# Mutating a nanobody against a Sedimentibacter sulfur carrier protein

Our target is a sulfur carrier protein from Sedimentibacter, or possibly one domain of it.

Target sequence: MITVNNREIEFHQGMTLAEAIKESGEMLDTMTIVFMDDNVFQHDKLHEKMLEGFENIKLLKIVSGG

Starting nanobody: QVQLQESGGGVVGPGGSLRLACAFSGRSFKFVAVAWFRQTPGEERDFVAAINMVEDVTSYGDFVEGRFTITRDNAKNTVNLQMNFLKPEDTADYYCAAYRVDRGGEFYEYWGQGTQVTVSS

A model of the two together, with the target as the first chain:
């Protein structure tokens, strides 16, 4: 089971980190920090990161959270 | 413990410049972002500027209109706000905030005590 900000996302084979964020409906602007498990990911690396189906993803919004 | 200390505030005439600094001391953390906010009495805090250290990008509030620049200085362990062409409307308490994420993905927010900027008409 994959989560994005505690929202459950259906996993499928070949799913990337970018696809999981897109399916969550969350906005990804320049002031959003992408965190998965123990790591921070740069935006230009999201499409390269393949998921295994157990990941917990957090989107941390600096400007919209302030 | 992490402490944030703002400095550089003061009184300046219209059109003047000030350089604010946000210094980090105490336990060393890798912050993912630092931001500046300002507040006038009886009002909500306004977003001024932020630097996303992961993406190496900056963002500014609309009222800045190119007059302010946020930068970081790793050697001094500070984040600075250069303020040019100051207007009386820029009079406020200016606060820095720093953000970190722990291993569990929890977002932590740290604030300084503020520094007063007064632009006399």
């Amino acid at each position: 089971m994959i989560t994005v900000n505690n929202r459950e996302i259906e996993f499928h084979q070949g799913m990337t980190l970018a696809e999981a964020i897109k399916e969550s409906g969350e906005m990804l602007d320049t002031m959003t920090i992408v965190f998965m498990d123990d790591n921070v990911f740069q935006h230009d690396k999201l499409h390269e990161k393949m998921l295994e189906g157990f990941e917990n993803i957090k989107l941390l919004k600096i400007v919209s959270g302030g | 413990q992490v402490q944030l200390q703002e400095s550089g505030g003061g009184v300046v005439g219209p059109g003047g410049s000030l350089r604010l600094a946000c210094a980090f001391s105490g336990r060393s953390f890798k912050f993912v972002a630092v931001a500046w906010f300002r507040q006038t009495p009886g009002e909500e805090r306004d977003f001024v500027a932020a630097i996303n250290m992961v993406e190496d990008v900056t963002s500014y509030g609309d009222f800045v209109e190119g007059r302010f620049t946020i930068t970081r200085d790793n050697a001094k362990n500070t984040v600075n706000l250069q303020m040019n062409f100051l207007k009386p409307e820029d009079t406020a308490d200016y606060y820095c905030a720093a953000y970190r994420v722990d291993r569990g993905g929890e977002f932590y927010e740290y604030w300084g005590q503020g520094t007063q900027v007064t632009v006399s008409s």

Numbering is sequential along each chain and follows no antibody scheme. The target's site includes Ile33, Phe35, Val40 and Leu60 on strands, His43 on a helix, and Thr30, Met31, Gln42, Ile62 and Val63 in loops. Initially, the binder's CDR1 loop meets Ile33 and Ile62, CDR2 spans Met31 to His43, and CDR3 covers Phe35, Leu60 and Ile62.

Every structure and effect here is predicted, and none is measured. Mutations are always in the binder, and each mutant is compared with the baseline, the best design so far.

## Mutant 1: Leu107

If we put leucine in place of Phe107, do we lose affinity?

Result: No, predicted affinity rises, and this becomes the baseline. This CDR3 side chain shifts from target Leu60 to Ile62, where a smaller, branched group may fit more comfortably than a ring.

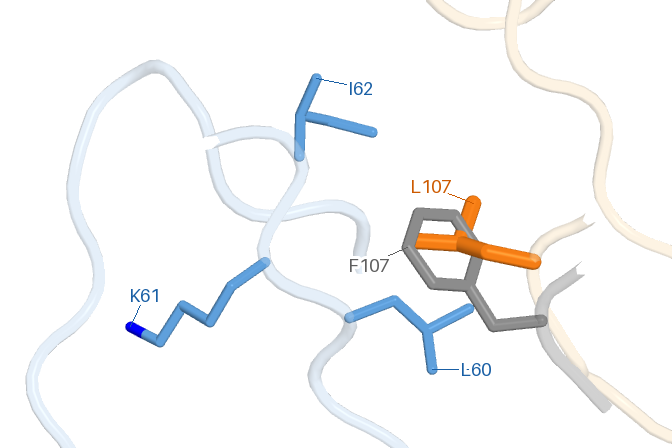
Leucine (orange) in place of Phe107 (gray), with target Leu60, Lys61 and Ile62 (blue). Dashes in these pictures mark polar contacts in a single prediction; the text follows the consensus of the predictions, so the two can differ.

## Mutant 2: Asn105 and Pro107

With asparagine in place of Gly105 and proline in place of Leu107, is binding tighter or looser?

Result: Looser, as modelled, so we keep neither. Asn105 hydrogen-bonds to the backbone of target Asp37, and Pro107 trades target Ile62 for Phe35 and Leu60. However, binder Val101 leaves target Leu60, and binder Gly104 loses its backbone bond to target Lys58. Both mutations restrict the backbone, which may distort CDR3.

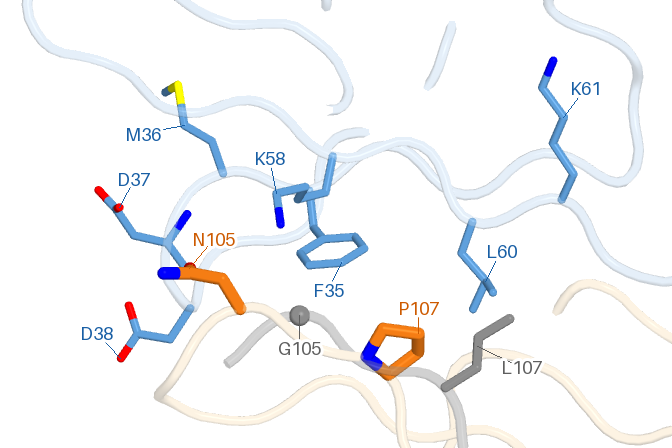
New Asn105 and Pro107, with target Phe35, Asp37, Lys58 and Leu60.

## Mutant 3: Pro33, Gly54 and Leu55

Suppose the baseline acquires proline in place of Ala33, glycine in place of Val54 and leucine in place of Glu55. Which way does binding move?

Result: Sharply downward in the prediction, with no reliable bound structure. In the baseline, Ala33 touches target Ile62, while CDR2's Val54 and Glu55 together cover target Ile33, Val40, Gln42 and His43. Glycine removes a packing side chain and leucine's side chain cannot hydrogen-bond, though we cannot apportion blame.

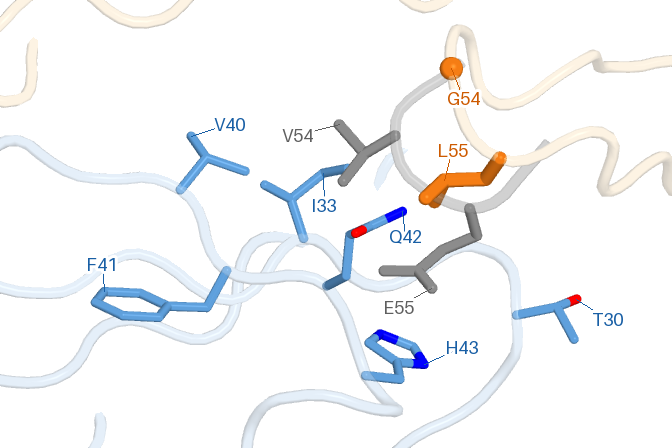
New Gly54 and Leu55, overlaid on the earlier pose, with target Ile33, Val40, Gln42 and His43.

## Mutant 4: Asp32 and Phe107

Does aspartate in place of Val32, with phenylalanine in place of Leu107, help, hurt or do nothing?

Result: It hurts predicted binding badly, leaving the binder's placement uncertain. Phenylalanine undoes our earlier gain, and aspartate brings charge to where CDR1's Val32 rests on target Ile33. Burying that charge would probably be costly.

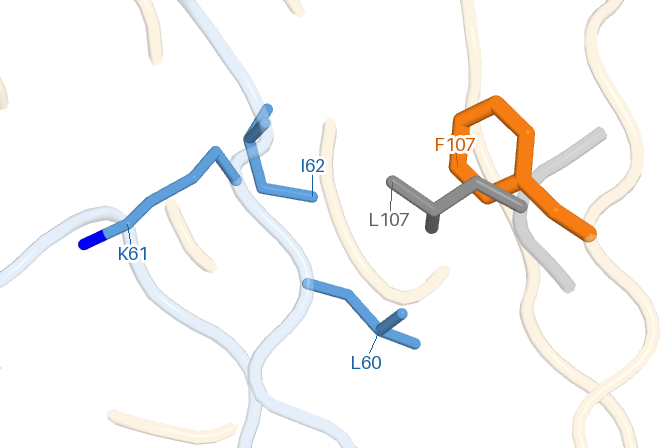
Restored Phe107, overlaid on the earlier pose, with target Leu60, Lys61 and Ile62.

## Mutant 5: Ile50, Ile59 and His103

Take isoleucine in place of both Ala50 and Ser59, and histidine in place of Arg103. Positive, negative or null for affinity?

Result: Null, by prediction, so the baseline stands. The CDR2 isoleucines add packing around target Thr30, Met31 and Ile62, while position 103 stays peripheral. Binder Phe47 and Asn52 lose target Val63 and Met31 respectively, so the added bulk may merely exchange contacts.

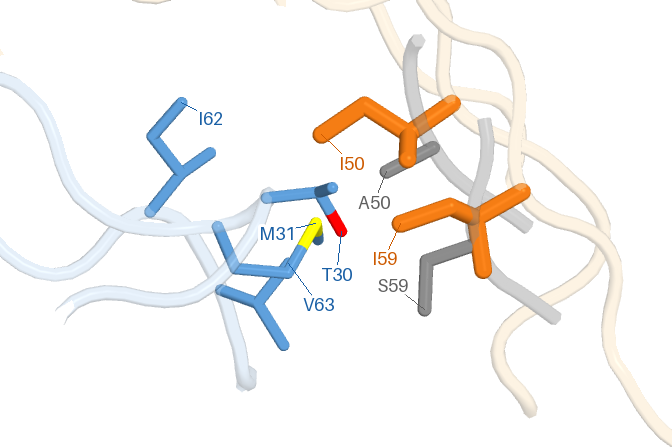
New Ile50 and Ile59, with target Thr30, Met31, Ile62 and Val63.

## Mutant 6: Ser29, Phe53 and Glu102

Do serine in place of Phe29, phenylalanine in place of Met53 and glutamate in place of Asp102 enhance binding?

Result: Yes, computed binding improves, and all three carry forward. Positions 29 and 53 make no lasting target contact before or after, and 102 only grazes target Phe35. Binder Phe37 gains target Val63, while binder Glu106 loses its salt bridge to target Lys58. These contacts do not explain the gain.

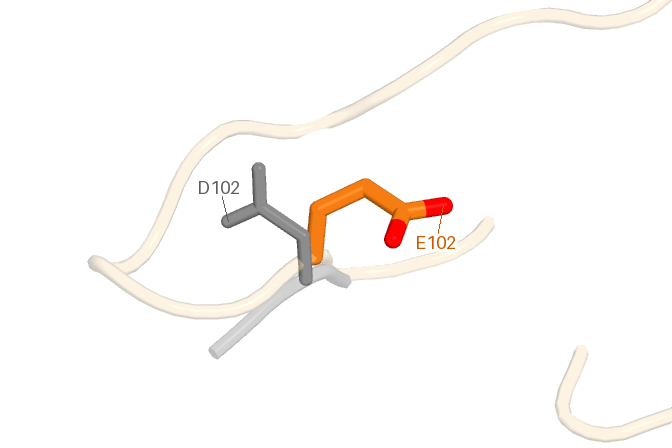
Glutamate in place of Asp102, with no target residue near enough to draw.

## Mutant 7: Lys103

If we put lysine in place of Arg103, do we lose affinity?

Result: No, predicted affinity holds about level, and the baseline keeps arginine. Both side chains are positive and only brush target Asp38, so they appear interchangeable here.

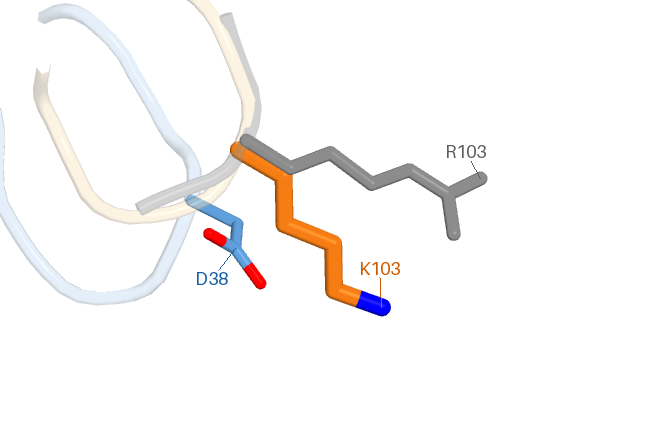
Lysine in place of Arg103, with target Asp38.

## Mutant 8: Asn35, His54 and Glu104

Is binding tighter or looser with asparagine in place of Ala35, histidine in place of Val54 and glutamate in place of Gly104?

Result: Far looser, as predicted, and no dependable complex emerges. Histidine may be too large for valine's place against target Ile33, Val40 and Gln42. Glutamate could disturb Gly104's backbone bond to target Lys58, and asparagine adds polarity near target Val63. Any of these could contribute.

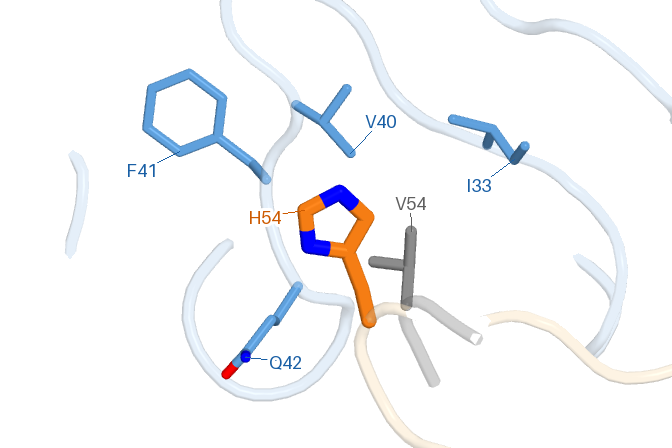
Histidine in place of Val54, with target Ile33, Val40, Phe41 and Gln42.

## Mutant 9: Asn54 and Trp99

Imagine asparagine in place of Val54 and tryptophan in place of Tyr99. Where does binding go?

Result: Steeply downward in the model, with no trustworthy pose. Asparagine offers a polar amide to the target's greasy Ile33 and Val40, while tryptophan enlarges a CDR3 ring already lying against target Ile62 and Val63. Either mismatch is plausible.

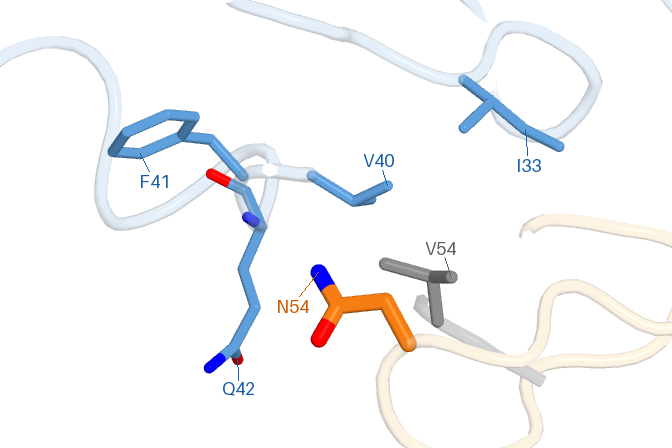
Asparagine in place of Val54, with target Ile33, Val40, Phe41 and Gln42.

## Mutant 10: Asn33 and Gln52

Rate asparagine in place of Ala33 with glutamine in place of Asn52: helpful, harmful or neutral?

Result: Very harmful to predicted binding, and the docking becomes uncertain. Ala33 sits against target Ile62, and Asn52 bonds to the backbone of target Thr30 while touching Met31. Longer side chains may crowd this junction or misplace that bond.

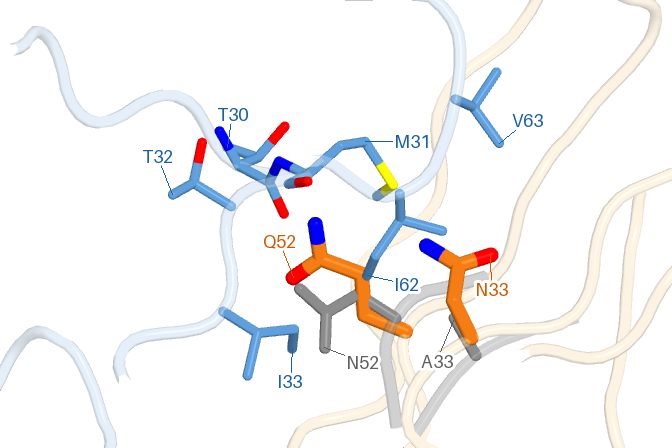
New Asn33 and Gln52, overlaid on the earlier pose, with target Thr30, Met31 and Ile62.

## Mutant 11: Ile101 and Ser107

Is isoleucine in place of Val101, with serine in place of Leu107, positive, negative or null?

Result: Positive for predicted affinity, and both join the baseline. Position 101 keeps target Phe35 and exchanges Leu60 for Asp38. Leu107 by now only skims the target, whereas serine settles against its Phe35 and Leu60.

Elsewhere, binder Lys30 gains a salt bridge to target Asp38, Tyr99 reaches target Leu60, and Gly104's backbone bonds to target Asp37, although binder Phe37 loses target Val63. Together, the mutations seem to reseat CDR3.

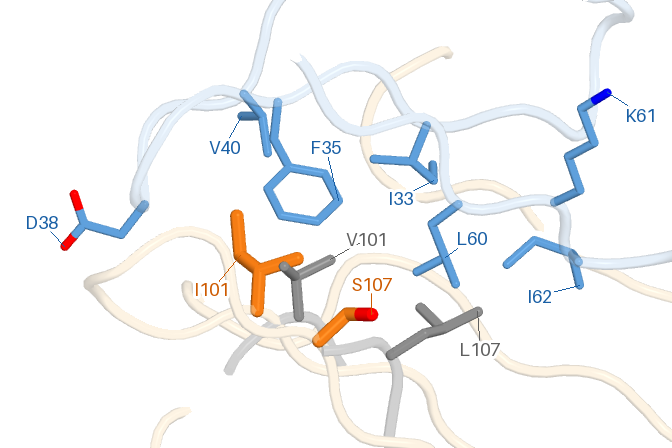
New Ile101 and Ser107, with target Phe35, Asp38 and Leu60.

## Mutant 12: Arg30, Lys103, Lys106 and Arg109

Do we enhance binding with arginine in place of both Lys30 and Glu109, and lysine in place of both Arg103 and Glu106?

Result: Yes, modelled binding strengthens, and we keep all four. Arg30 replaces the salt bridge with a hydrogen bond to the backbone of target Asp38, a residue that position 103 still touches. Lys106 lies loosely near target Phe35 and Asp37, and Arg109 near the target's tail.

Binder Asn52 gains target Ile33 and Ile62, and Tyr99 bonds to the latter's backbone, while Gly105 loses its bond to target Lys58. Added positive charge may suit the nearby aspartates, but no single mutation earns the credit.

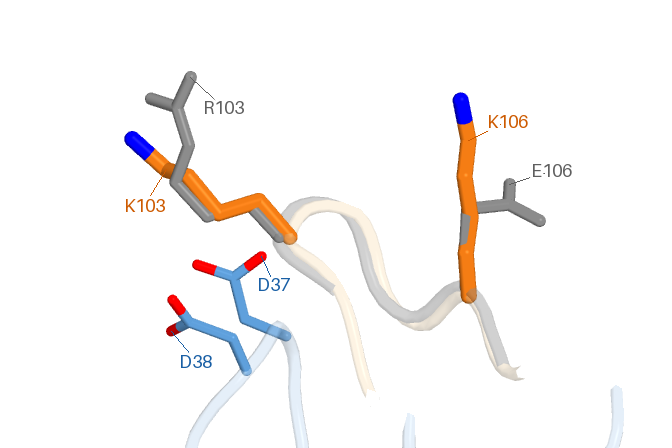
New Lys103 and Lys106, with target Asp37 and Asp38.

## Mutant 13: Leu101 and Ser109

If we put leucine in place of Ile101 and serine in place of Arg109, do we lose affinity?

Result: Yes, predicted affinity falls. Leucine keeps target Phe35 but loses Asp38, and serine lets go of the tail. Binder Gly104 and Gly105 lose their backbone bonds to target Asp37, with Gly104 switching to Asp38, which suggests a less favorable loop position.

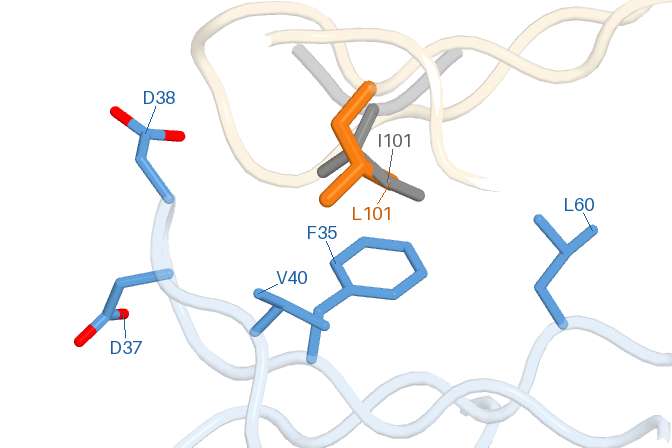
Leucine in place of Ile101, with target Phe35, Asp37 and Asp38.

## Mutant 14: Val99

Does valine in place of Tyr99 make a tighter or a looser binder?

Result: Neither; computed affinity roughly matches the baseline, so tyrosine stays. Valine gives up the packing and hydrogen bond at target Ile62 and scarcely reaches Leu60. Binder Arg109 may compensate through new bonds to the backbone of target Lys61 and Ile62.

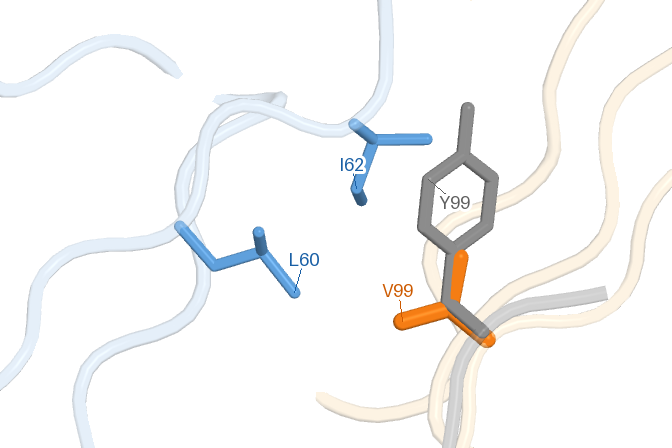
Valine in place of Tyr99, with target Leu60 and Ile62.

## Mutant 15: Tyr109

Suppose the baseline acquires tyrosine in place of Arg109. Which way does binding move?

Result: Downward, the prediction says. Where arginine only grazes the tail, tyrosine touches target Gly66 and bonds to the backbone of Ile62. Yet binder Gly105 loses its backbone bond to target Asp37, and that loss, or the lost charge, may outweigh the new contacts.

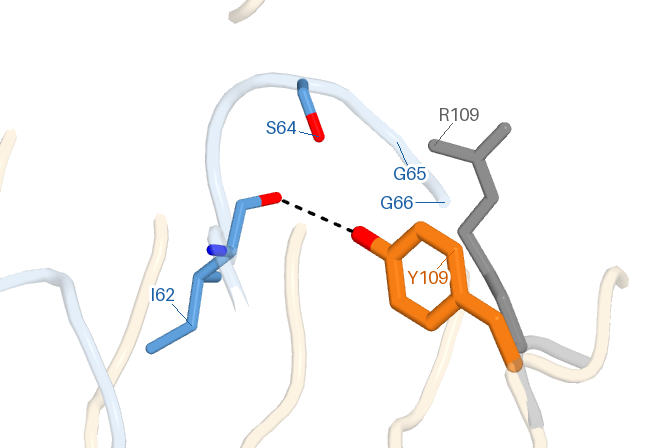
Tyrosine in place of Arg109, with target Ile62, Ser64, Gly65 and Gly66.

## Mutant 16: Phe35, Gly59, Glu107 and Phe109

Consider phenylalanine in place of both Ala35 and Arg109, glycine in place of Ser59 and glutamate in place of Ser107. Helpful, harmful or neutral?

Result: Severely harmful to predicted binding, with no convincing bound arrangement. Glutamate puts charge where serine meets target Leu60, glycine removes a side chain touching target Met31, and the rings may crowd target Ile62 and the tail. We cannot separate these effects.

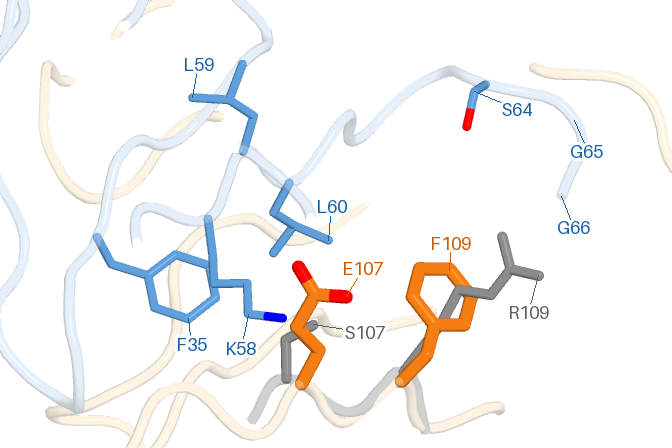
New Glu107 and Phe109, overlaid on the earlier pose, with target Phe35, Leu60 and Ser64 through Gly66.

## Mutant 17: His57, Lys59, His104 and Gly107

Rate histidine in place of both Val57 and Gly104, lysine in place of Ser59 and glycine in place of Ser107: positive, negative or null?

Result: Negative for predicted affinity. Lys59 retains target Met31, but His57 keeps only Thr30, and Gly107 loosens from target Leu60. Positions 104 and 105 lose their bonds to target Asp37, while binder Lys103 and Asn52 lose target Asp38 and Ile33 respectively. Both CDR2 and CDR3 appear less well seated.

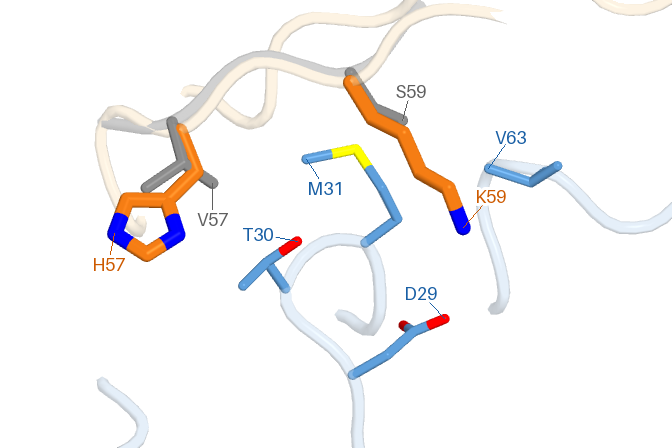
New His57 and Lys59, with target Asp29, Thr30, Met31 and Val63.

## What this target wants

The best design is mutant 12, which also inherits mutations from mutants 6 and 11. It is predicted to bind far better than the start, with a confidently modelled interface.

Final sequence: QVQLQESGGGVVGPGGSLRLACAFSGRSSRFVAVAWFRQTPGEERDFVAAINFVEDVTSYGDFVEGRFTITRDNAKNTVNLQMNFLKPEDTADYYCAAYRIEKGGKSYRYWGQGTQVTVSS

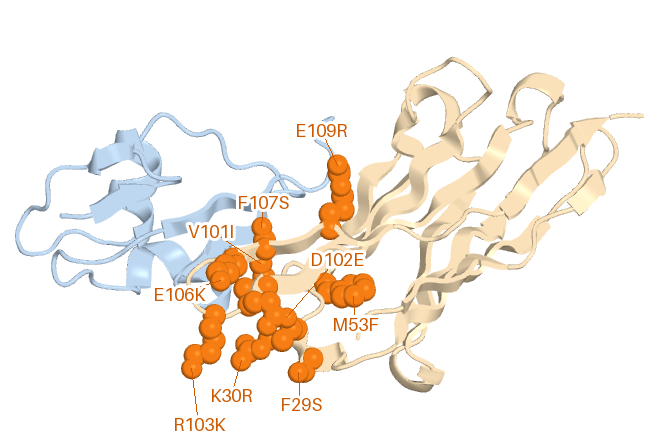
The final complex, with the target pale blue, the binder pale orange and side chains changed from the start as orange spheres.

In CDR1 and CDR2, the predictions favor compact nonpolar side chains: Val32 on target Ile33, Ala33 on target Ile62, and Val54 on target Ile33 and Val40. Binder Asn52 and Glu55 add hydrogen bonds to the target backbone, and framework Phe47 covers target Val63. Every mutant altering binder 32, 33 or 54 fares far worse, although each carries other mutations too.

In CDR3, they favor isoleucine at 101 against target Phe35 and Asp38, a small serine at 107 against target Leu60, and positive side chains around the edge. Position 99 accepts tyrosine or valine. Glycines at 104 and 105 offer their backbones to target Asp37, and all three mutants seen to lose the Gly105 bond there fare worse.

The predictions therefore argue against placing charge on the hydrophobic patch, enlarging snugly packed residues such as binder Ala33 and Val54, and adding contacts at the expense of CDR3's backbone bonds to target Asp37.